# Exploring a nanobody interface with a DUF2384 protein

The target was a DUF2384 domain-containing protein from Chromatiales, possibly a single domain of it.

Target sequence: MTLAVATNNASKDKAMVLAKALFNAGRGLGLSQTLIGRIVGKNRSTITRSGVDPESQNGQLALLLVRCYRSLYALMDGNEEQMKHWMHTPNRHTGGIPAEQMLSVAGLVHVYDYLEAIRGKV

Starting nanobody (both chains are numbered sequentially, without an antibody scheme): QVQLVESGGGVVQTGDSLMLSCTVSGHTSGTKAVGWFRQTPRKQREFVAAIFRSTGLKIYGNSVKGRFTVSRDNAKNMVYLRMNSLKPEDTAVYFCAVYERPWGDIESPEEYDYWGQGTQVTVSS

In silico complex, binder last:
């Protein structure tokens, strides 16, 4: 059991760390901060001021987006130009434009599932 | 070709807890998520919760957030809805449903592909 005060401070720290990771992932994927807010369901200014609690529904969506970034980063050897291109190009394997598909929760999960599947193959 | 059967409904008191079960059977390889909806006689079906098969991501409706928990047991092909701090307003027929679309609105009942017959939950004052 973490002390209540320590738990609250750690929760605030985790929320701000996730917010930073989320915006970094968005930049690498070519997604605006406004679009990031729509994807995770939390206004960009609120994310900046208060962060995103990893245990919240918004935080779980944020973690999925960050994981998409990490998977694509690994697949593209860190080439952000290729990553942004992939995000904004029609993809017959996902059935649409990944950046547009991510605007719904089901679409975010769909893109995540695809990226995890191809990353797990050698 | 997917069949869903809800169970666990009943009559309970305000403040009680209840757990509903949904058995999902048949051709389930296309299942992306399982959702819970509820309906009263003169209202549209209301989204309650959903859980994604691949990730375990859980989505809740605003009226139940913090009180209800959706979970799953993939080995048993079961999805559960644990309902805590029940209120008379939670009285409804509860349905589980299968979502097979690769994307769309998980909270929209029109986008679900298969439905159970429902189980009644009644919360007394």

All structures and binding effects described here were predicted by computer rather than measured.

## Step 1: T55D and G104N

In the nanobody's CDR2 loop, Thr55 rested against target Tyr112, while Gly104 in CDR3 made a backbone hydrogen bond to target Ser104. Together, T55D and G104N were predicted to weaken binding sharply. No reliable complex emerged. Aspartate may have been repelled by nearby target Asp113, or asparagine may have crowded the backbone contact.

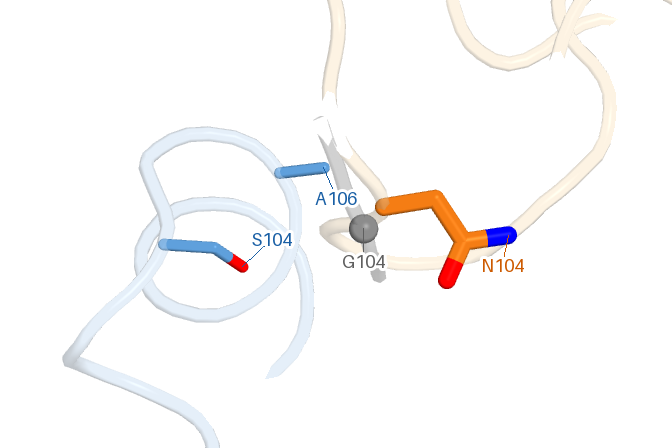
G104N overlaid on the parent's pose near target Ser104 and Ala106, with the old side chain gray, the new one orange and target residues blue. Each close-up shows one of several predicted models, with close polar atoms joined by dashes; the text follows the consensus of the predictions, so the two can differ.

## Step 2: F52V and G104S

F52V shrank the CDR2 ring lying on target Val105, Ala106 and Val109, and G104S gave the hydrogen-bonding glycine a side chain. Predicted binding weakened greatly, leaving the nanobody's placement uncertain. Valine probably covered less of this hydrophobic patch, though serine could also have disturbed CDR3.

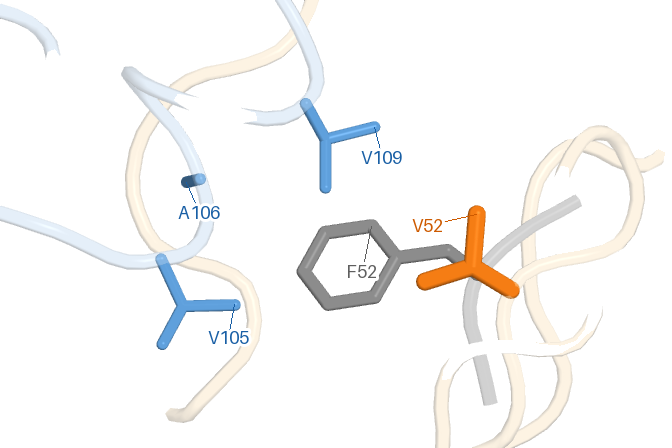
F52V beside target Val105, Ala106 and Val109.

## Step 3: K32P and P102L

Lys32 in CDR1 only grazed target His110, whereas Pro102 in CDR3 sat against it. The replacements K32P and P102L were predicted to weaken binding severely. The model found no convincing arrangement. Proline restricts the backbone, so adding one and removing another may have reshaped both loops.

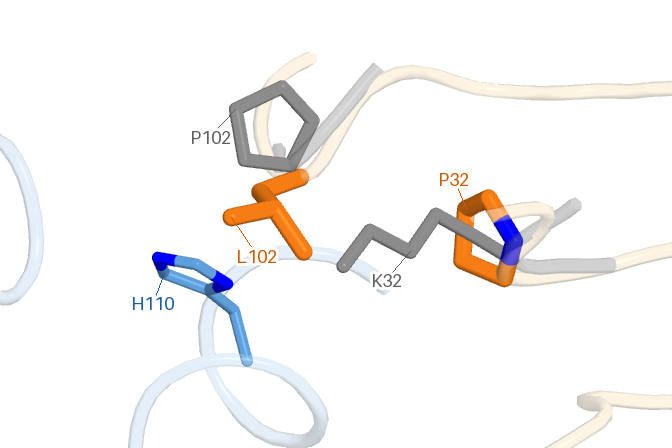
P102L and K32P overlaid on the parent's pose near target His110.

## Step 4: S54T and P102M

S54T added a methyl group to the CDR2 serine that hydrogen-bonded to target Asp113, and P102M replaced the proline against target His110. The pair was predicted to weaken binding. Thr54 kept the hydrogen bond and also pressed against Asp113, and Met102 still met His110. Lost contacts therefore did not explain the result, although lost loop rigidity might.

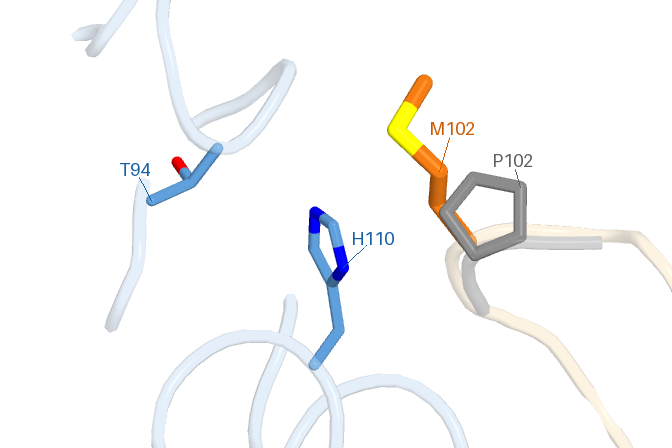
P102M with target Thr94 and His110.

## Step 5: F52Y and I59T

Both F52Y and I59T introduced hydroxyl groups into CDR2, where Phe52 covered the hydrophobic patch and Ile59 touched target Gln57 and Val105. Binding was predicted to be much weaker, with no dependable binding geometry. Burying a hydroxyl without a hydrogen-bond partner is costly, which could apply at either position.

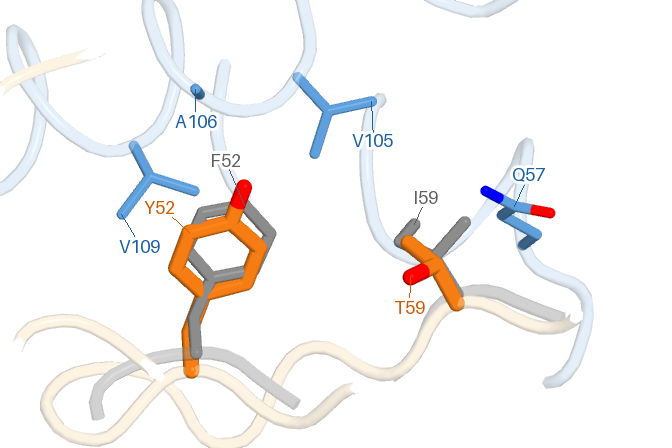
F52Y and I59T among target Gln57, Val105, Ala106 and Val109.

## Step 6: S54T and L57G

This step combined S54T, at the hydrogen bond to target Asp113, with L57G, which removed a CDR2 side chain contacting target Leu64. A large loss of binding was predicted, and the complex could not be modelled with confidence. Threonine had preserved the bond in step 4, so suspicion fell more on glycine, which gives up packing and loosens the backbone.

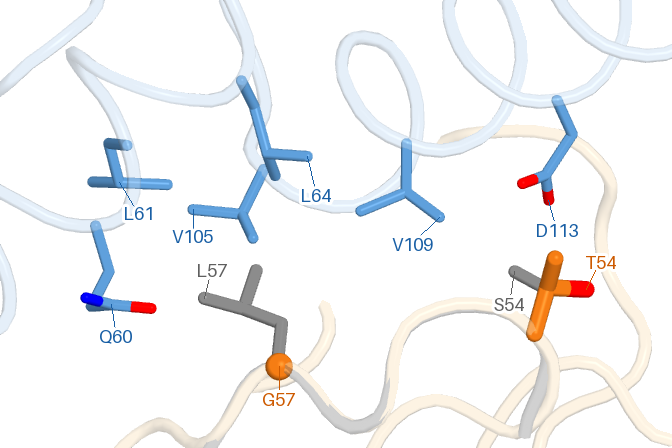
L57G and S54T overlaid on the parent's pose near target Leu61, Leu64 and Asp113.

## Step 7: F52L and I59V

The nanobody's Phe52 and Ile59 both leaned on target Val105, and F52L and I59V made them smaller but still nonpolar. These replacements were predicted to weaken binding substantially. No clear docking position remained, suggesting that size and shape mattered here as well as hydrophobicity.

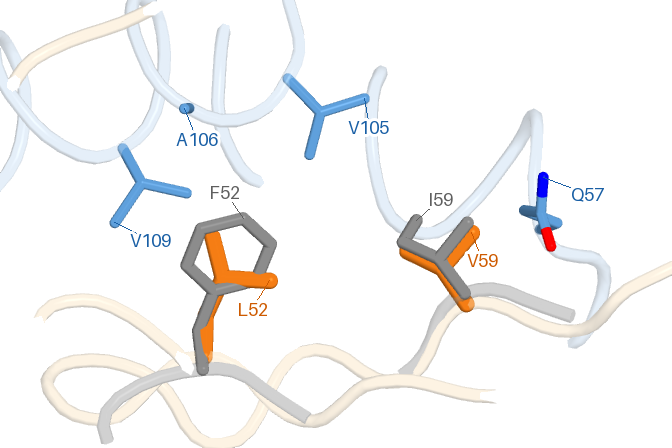
F52L and I59V around target Gln57, Val105, Ala106 and Val109.

## Step 8: T55Y and I59P

T55Y put a large ring where threonine had met target Tyr112, and I59P replaced the isoleucine on target Gln57 and Val105. Modelled binding fell steeply, without a trustworthy structure. Tyrosine may have been too bulky, or proline may have distorted the strand where the nanobody's Tyr60 made a backbone hydrogen bond to Gln57.

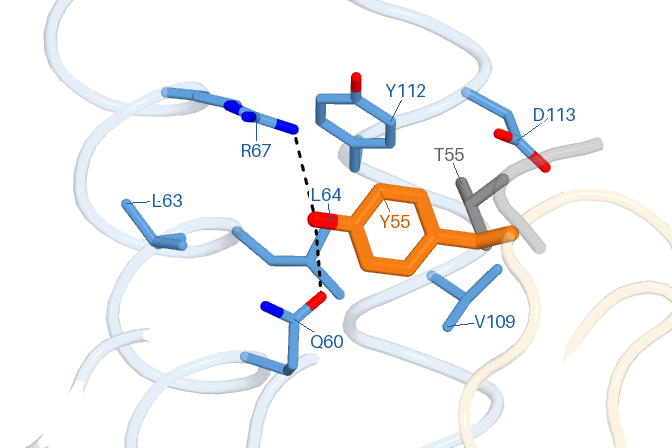
T55Y near target Leu64, Arg67, Tyr112 and Asp113.

## Step 9: L57F and P102V

The nanobody's Leu57, against target Leu64, and Pro102, against target His110, were changed by L57F and P102V. Weaker binding was predicted. Yet Phe57 spread across target Gln60, Leu61, Leu64, Val105 and Val109, and Val102 retained His110. The extra contacts may not have compensated for a strained fit or the missing proline.

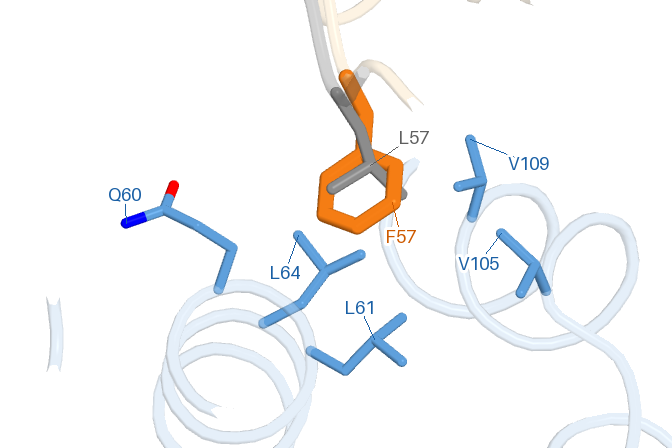
L57F among target Gln60, Leu61, Leu64, Val105 and Val109.

## Step 10: F52P and P102S

F52P removed the aromatic ring from the hydrophobic patch, while P102S put a small polar residue beside target His110. The combination was predicted to weaken binding drastically. The nanobody had no well-defined placement, plausibly because both loops lost packing and changed their backbone preferences.

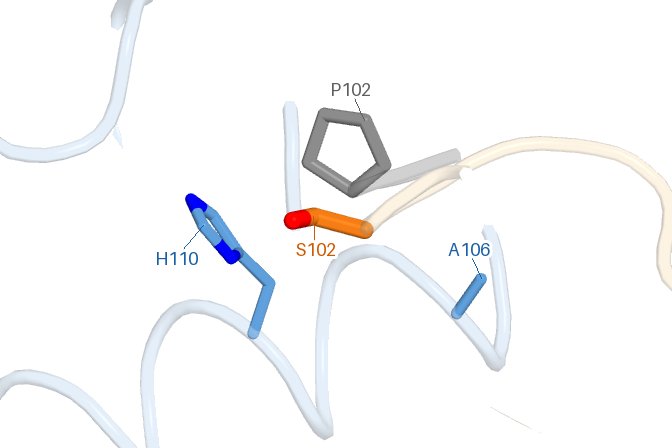
P102S overlaid on the parent's pose near target Ala106 and His110.

## Step 11: T55I and W103Y

T55I made the residue against target Tyr112 nonpolar, and W103Y shrank the CDR3 ring resting on target Gly95 and Gln101. The pair was predicted to strengthen binding and became the parent sequence.

Ile55 kept Tyr112 and also reached target Leu64 and Val109, whereas Tyr103 only brushed target Ser104, Ala106 and Gly107. Isoleucine's fit to its hydrophobic neighbors seemed the likelier source of the gain, though neither replacement was tested alone.

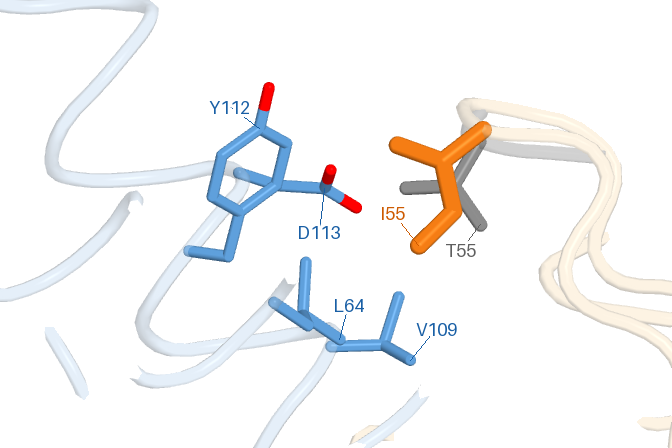
T55I beside target Leu64, Val109, Tyr112 and Asp113.

## Step 12: F52V and Y99A

In the new parent sequence, F52V trimmed the ring on target Val105, Ala106 and Val109, and Y99A removed a CDR3 ring that also touched Ala106. Predicted binding was far weaker, and no credible complex formed. Losing both rings probably left the patch poorly covered.

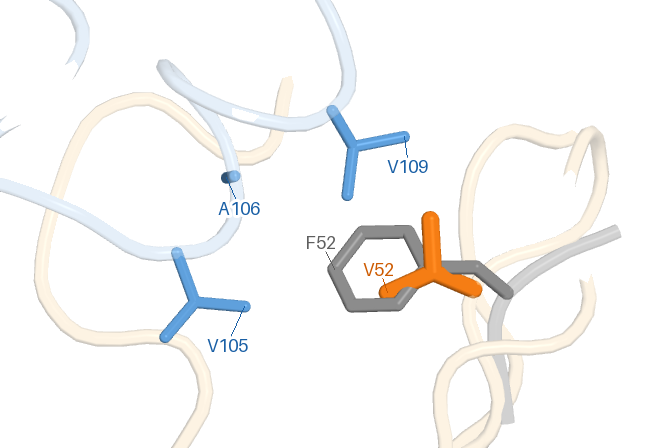
F52V overlaid on the parent's pose at target Val105, Ala106 and Val109.

## Step 13: K32R and S54Y

K32R kept the positive charge that skimmed target His110, while S54Y enlarged the hydrogen-bond partner of target Asp113. These were predicted to weaken binding heavily, leaving the geometry unresolved. Tyrosine holds its hydroxyl much farther from the backbone than serine does and may not have fitted, although arginine could have contributed.

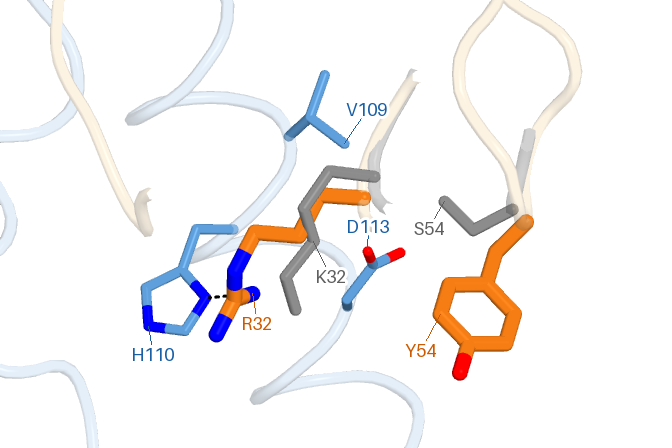
S54Y and K32R near target Val109, His110 and Asp113.

## Step 14: S54N and G104T

The nanobody's Ser54 bonded to target Asp113, and its Gly104 now lay only lightly against target Ser104 and Ala106. With S54N and G104T, computed binding dropped sharply. The model offered no secure placement. Asparagine may have missed the hydrogen bond, and, as in steps 1 and 2, position 104 may have needed glycine's small size or backbone freedom.

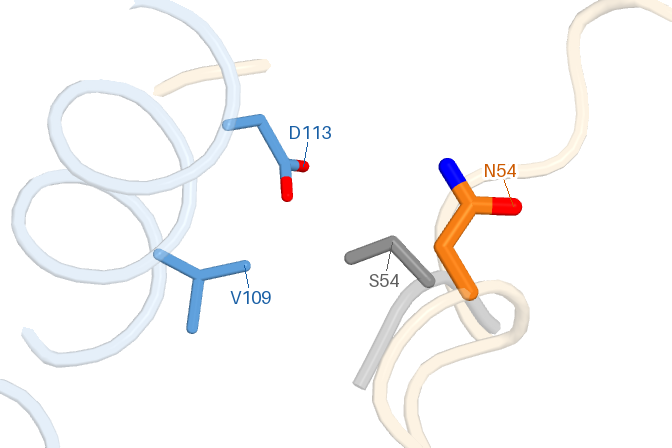
S54N beside target Val109 and Asp113.

## Step 15: L57I and P102F

L57I altered the branching of the leucine, which in this parent sequence touched target Leu61, and P102F set an aromatic ring by target His110. The prediction was for much weaker binding. Ile57 shifted to target Gln60 and Leu64, while Phe102 stayed on His110. These contacts hardly explained so large a decline, though a changed loop shape might.

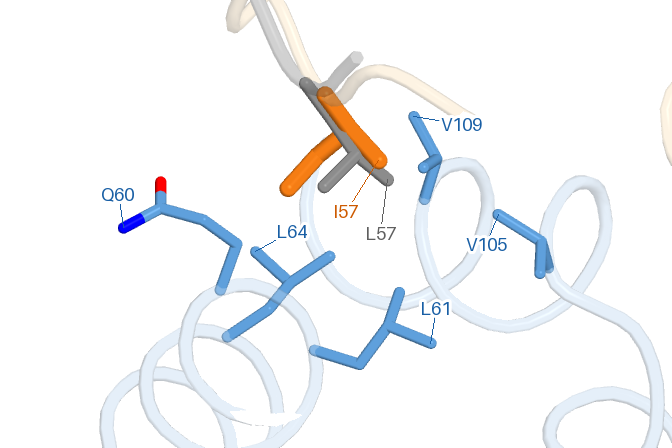
L57I among target Gln60, Leu61, Leu64, Val105 and Val109.

## Step 16: Y103W and E107Q

Y103W restored tryptophan where tyrosine had been grazing target Ser104, Ala106 and Gly107. E107Q neutralized a CDR3 glutamate with no persistent target contact. Together they were predicted to strengthen binding, and the variant became the parent sequence.

Trp103 lay against target Gly95, Gln101 and His110, while the nanobody's Gln107 still made no lasting contact. The broader ring probably fitted this surface better, but removing a charge could also have helped indirectly.

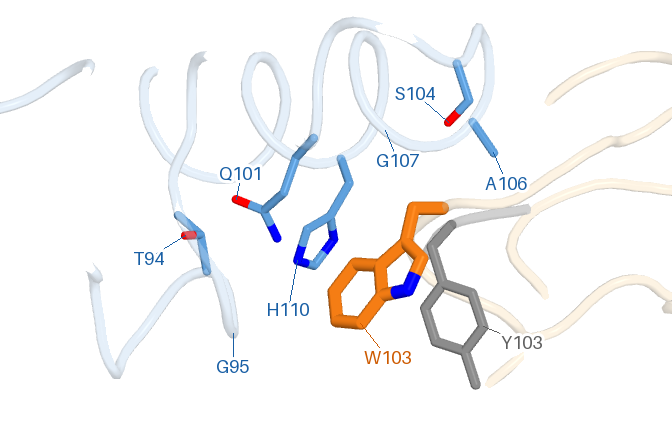
Y103W near target Gly95, Gln101, Ser104, Ala106, Gly107 and His110.

## Step 17: L57V and P102G

L57V shortened the side chain on target Leu61, and P102G removed the ring on target His110. This was predicted to weaken binding greatly. Val57 only skimmed target Leu61, Leu64 and Val105, and Gly102 made faint contact with target Ala106 and His110.

Elsewhere in the nanobody, Ile55 lost its contact with target Val109, and the backbone hydrogen bond to target Ser104 passed from Gly104 to Trp103. Both loops appeared to have shifted as their packing loosened.

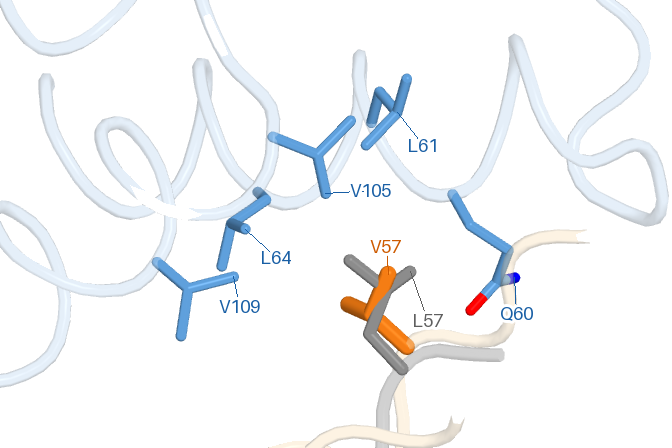
L57V near target Leu61, Leu64 and Val105.

## Step 18: I55V and Y99F

I55V shortened the isoleucine on target Leu64, Val109 and Tyr112, while Y99F took the hydroxyl off the ring on target Ala106. Predicted binding was essentially unchanged, and the parent sequence was retained.

Val55 lost Leu64 but kept the others, Phe99 remained on Ala106, and the nanobody's Leu57 gained contact with target Gln60. The extra carbon and the hydroxyl both seemed dispensable, unless their effects cancelled.

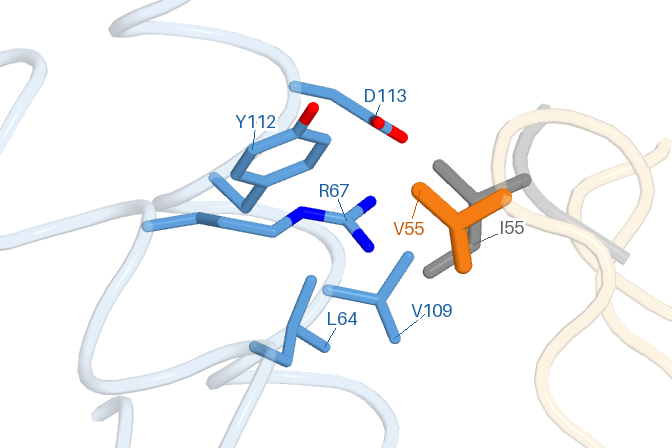
I55V beside target Leu64, Val109 and Tyr112.

## The best design and what the target wants

The best design came from step 16 and differed from the start only by T55I and E107Q. It was predicted to bind much more strongly than the starting nanobody, with moderate confidence in the modelled interface.

Final sequence: QVQLVESGGGVVQTGDSLMLSCTVSGHTSGTKAVGWFRQTPRKQREFVAAIFRSIGLKIYGNSVKGRFTVSRDNAKNMVYLRMNSLKPEDTAVYFCAVYERPWGDIQSPEEYDYWGQGTQVTVSS

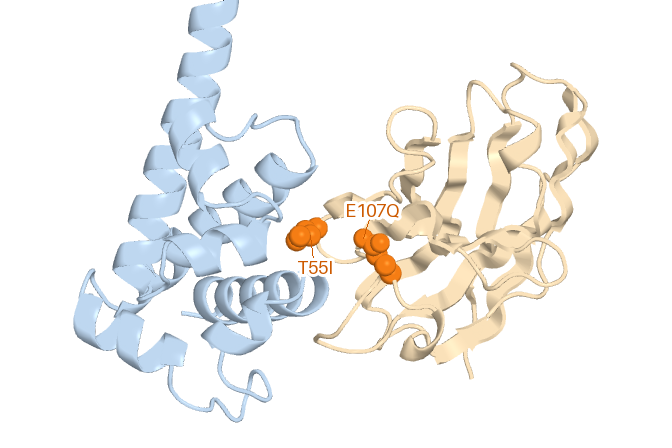
The final complex, with the target pale blue, the nanobody pale orange and the side chains changed from the start as orange spheres.

Because replacements came in pairs, individual preferences remain inferences. In CDR2, the predictions favor Phe52 over target Val105, Ala106 and Val109, and a compact, branched, nonpolar residue at position 55, isoleucine or valine, against target Val109 and Tyr112. They favor keeping Leu57 on target Leu61 and Ile59 on target Gln57 and Val105. The small Ser54 bonds to target Asp113, and the backbone of framework Tyr60 bonds to target Gln57.

In CDR3, the predictions favor an aromatic residue at position 99 on target Ala106, Pro102 on target His110, and Trp103 across target Gly95, Gln101 and His110. Gly104 supplies the backbone hydrogen bond to target Ser104, and the role of the nanobody's Gln107 is unresolved.

The predictions argue against replacing the nanobody's Phe52, Pro102 or Gly104, shrinking Leu57 or Ile59, enlarging Ser54, or putting an acidic or bulky aromatic side chain at position 55.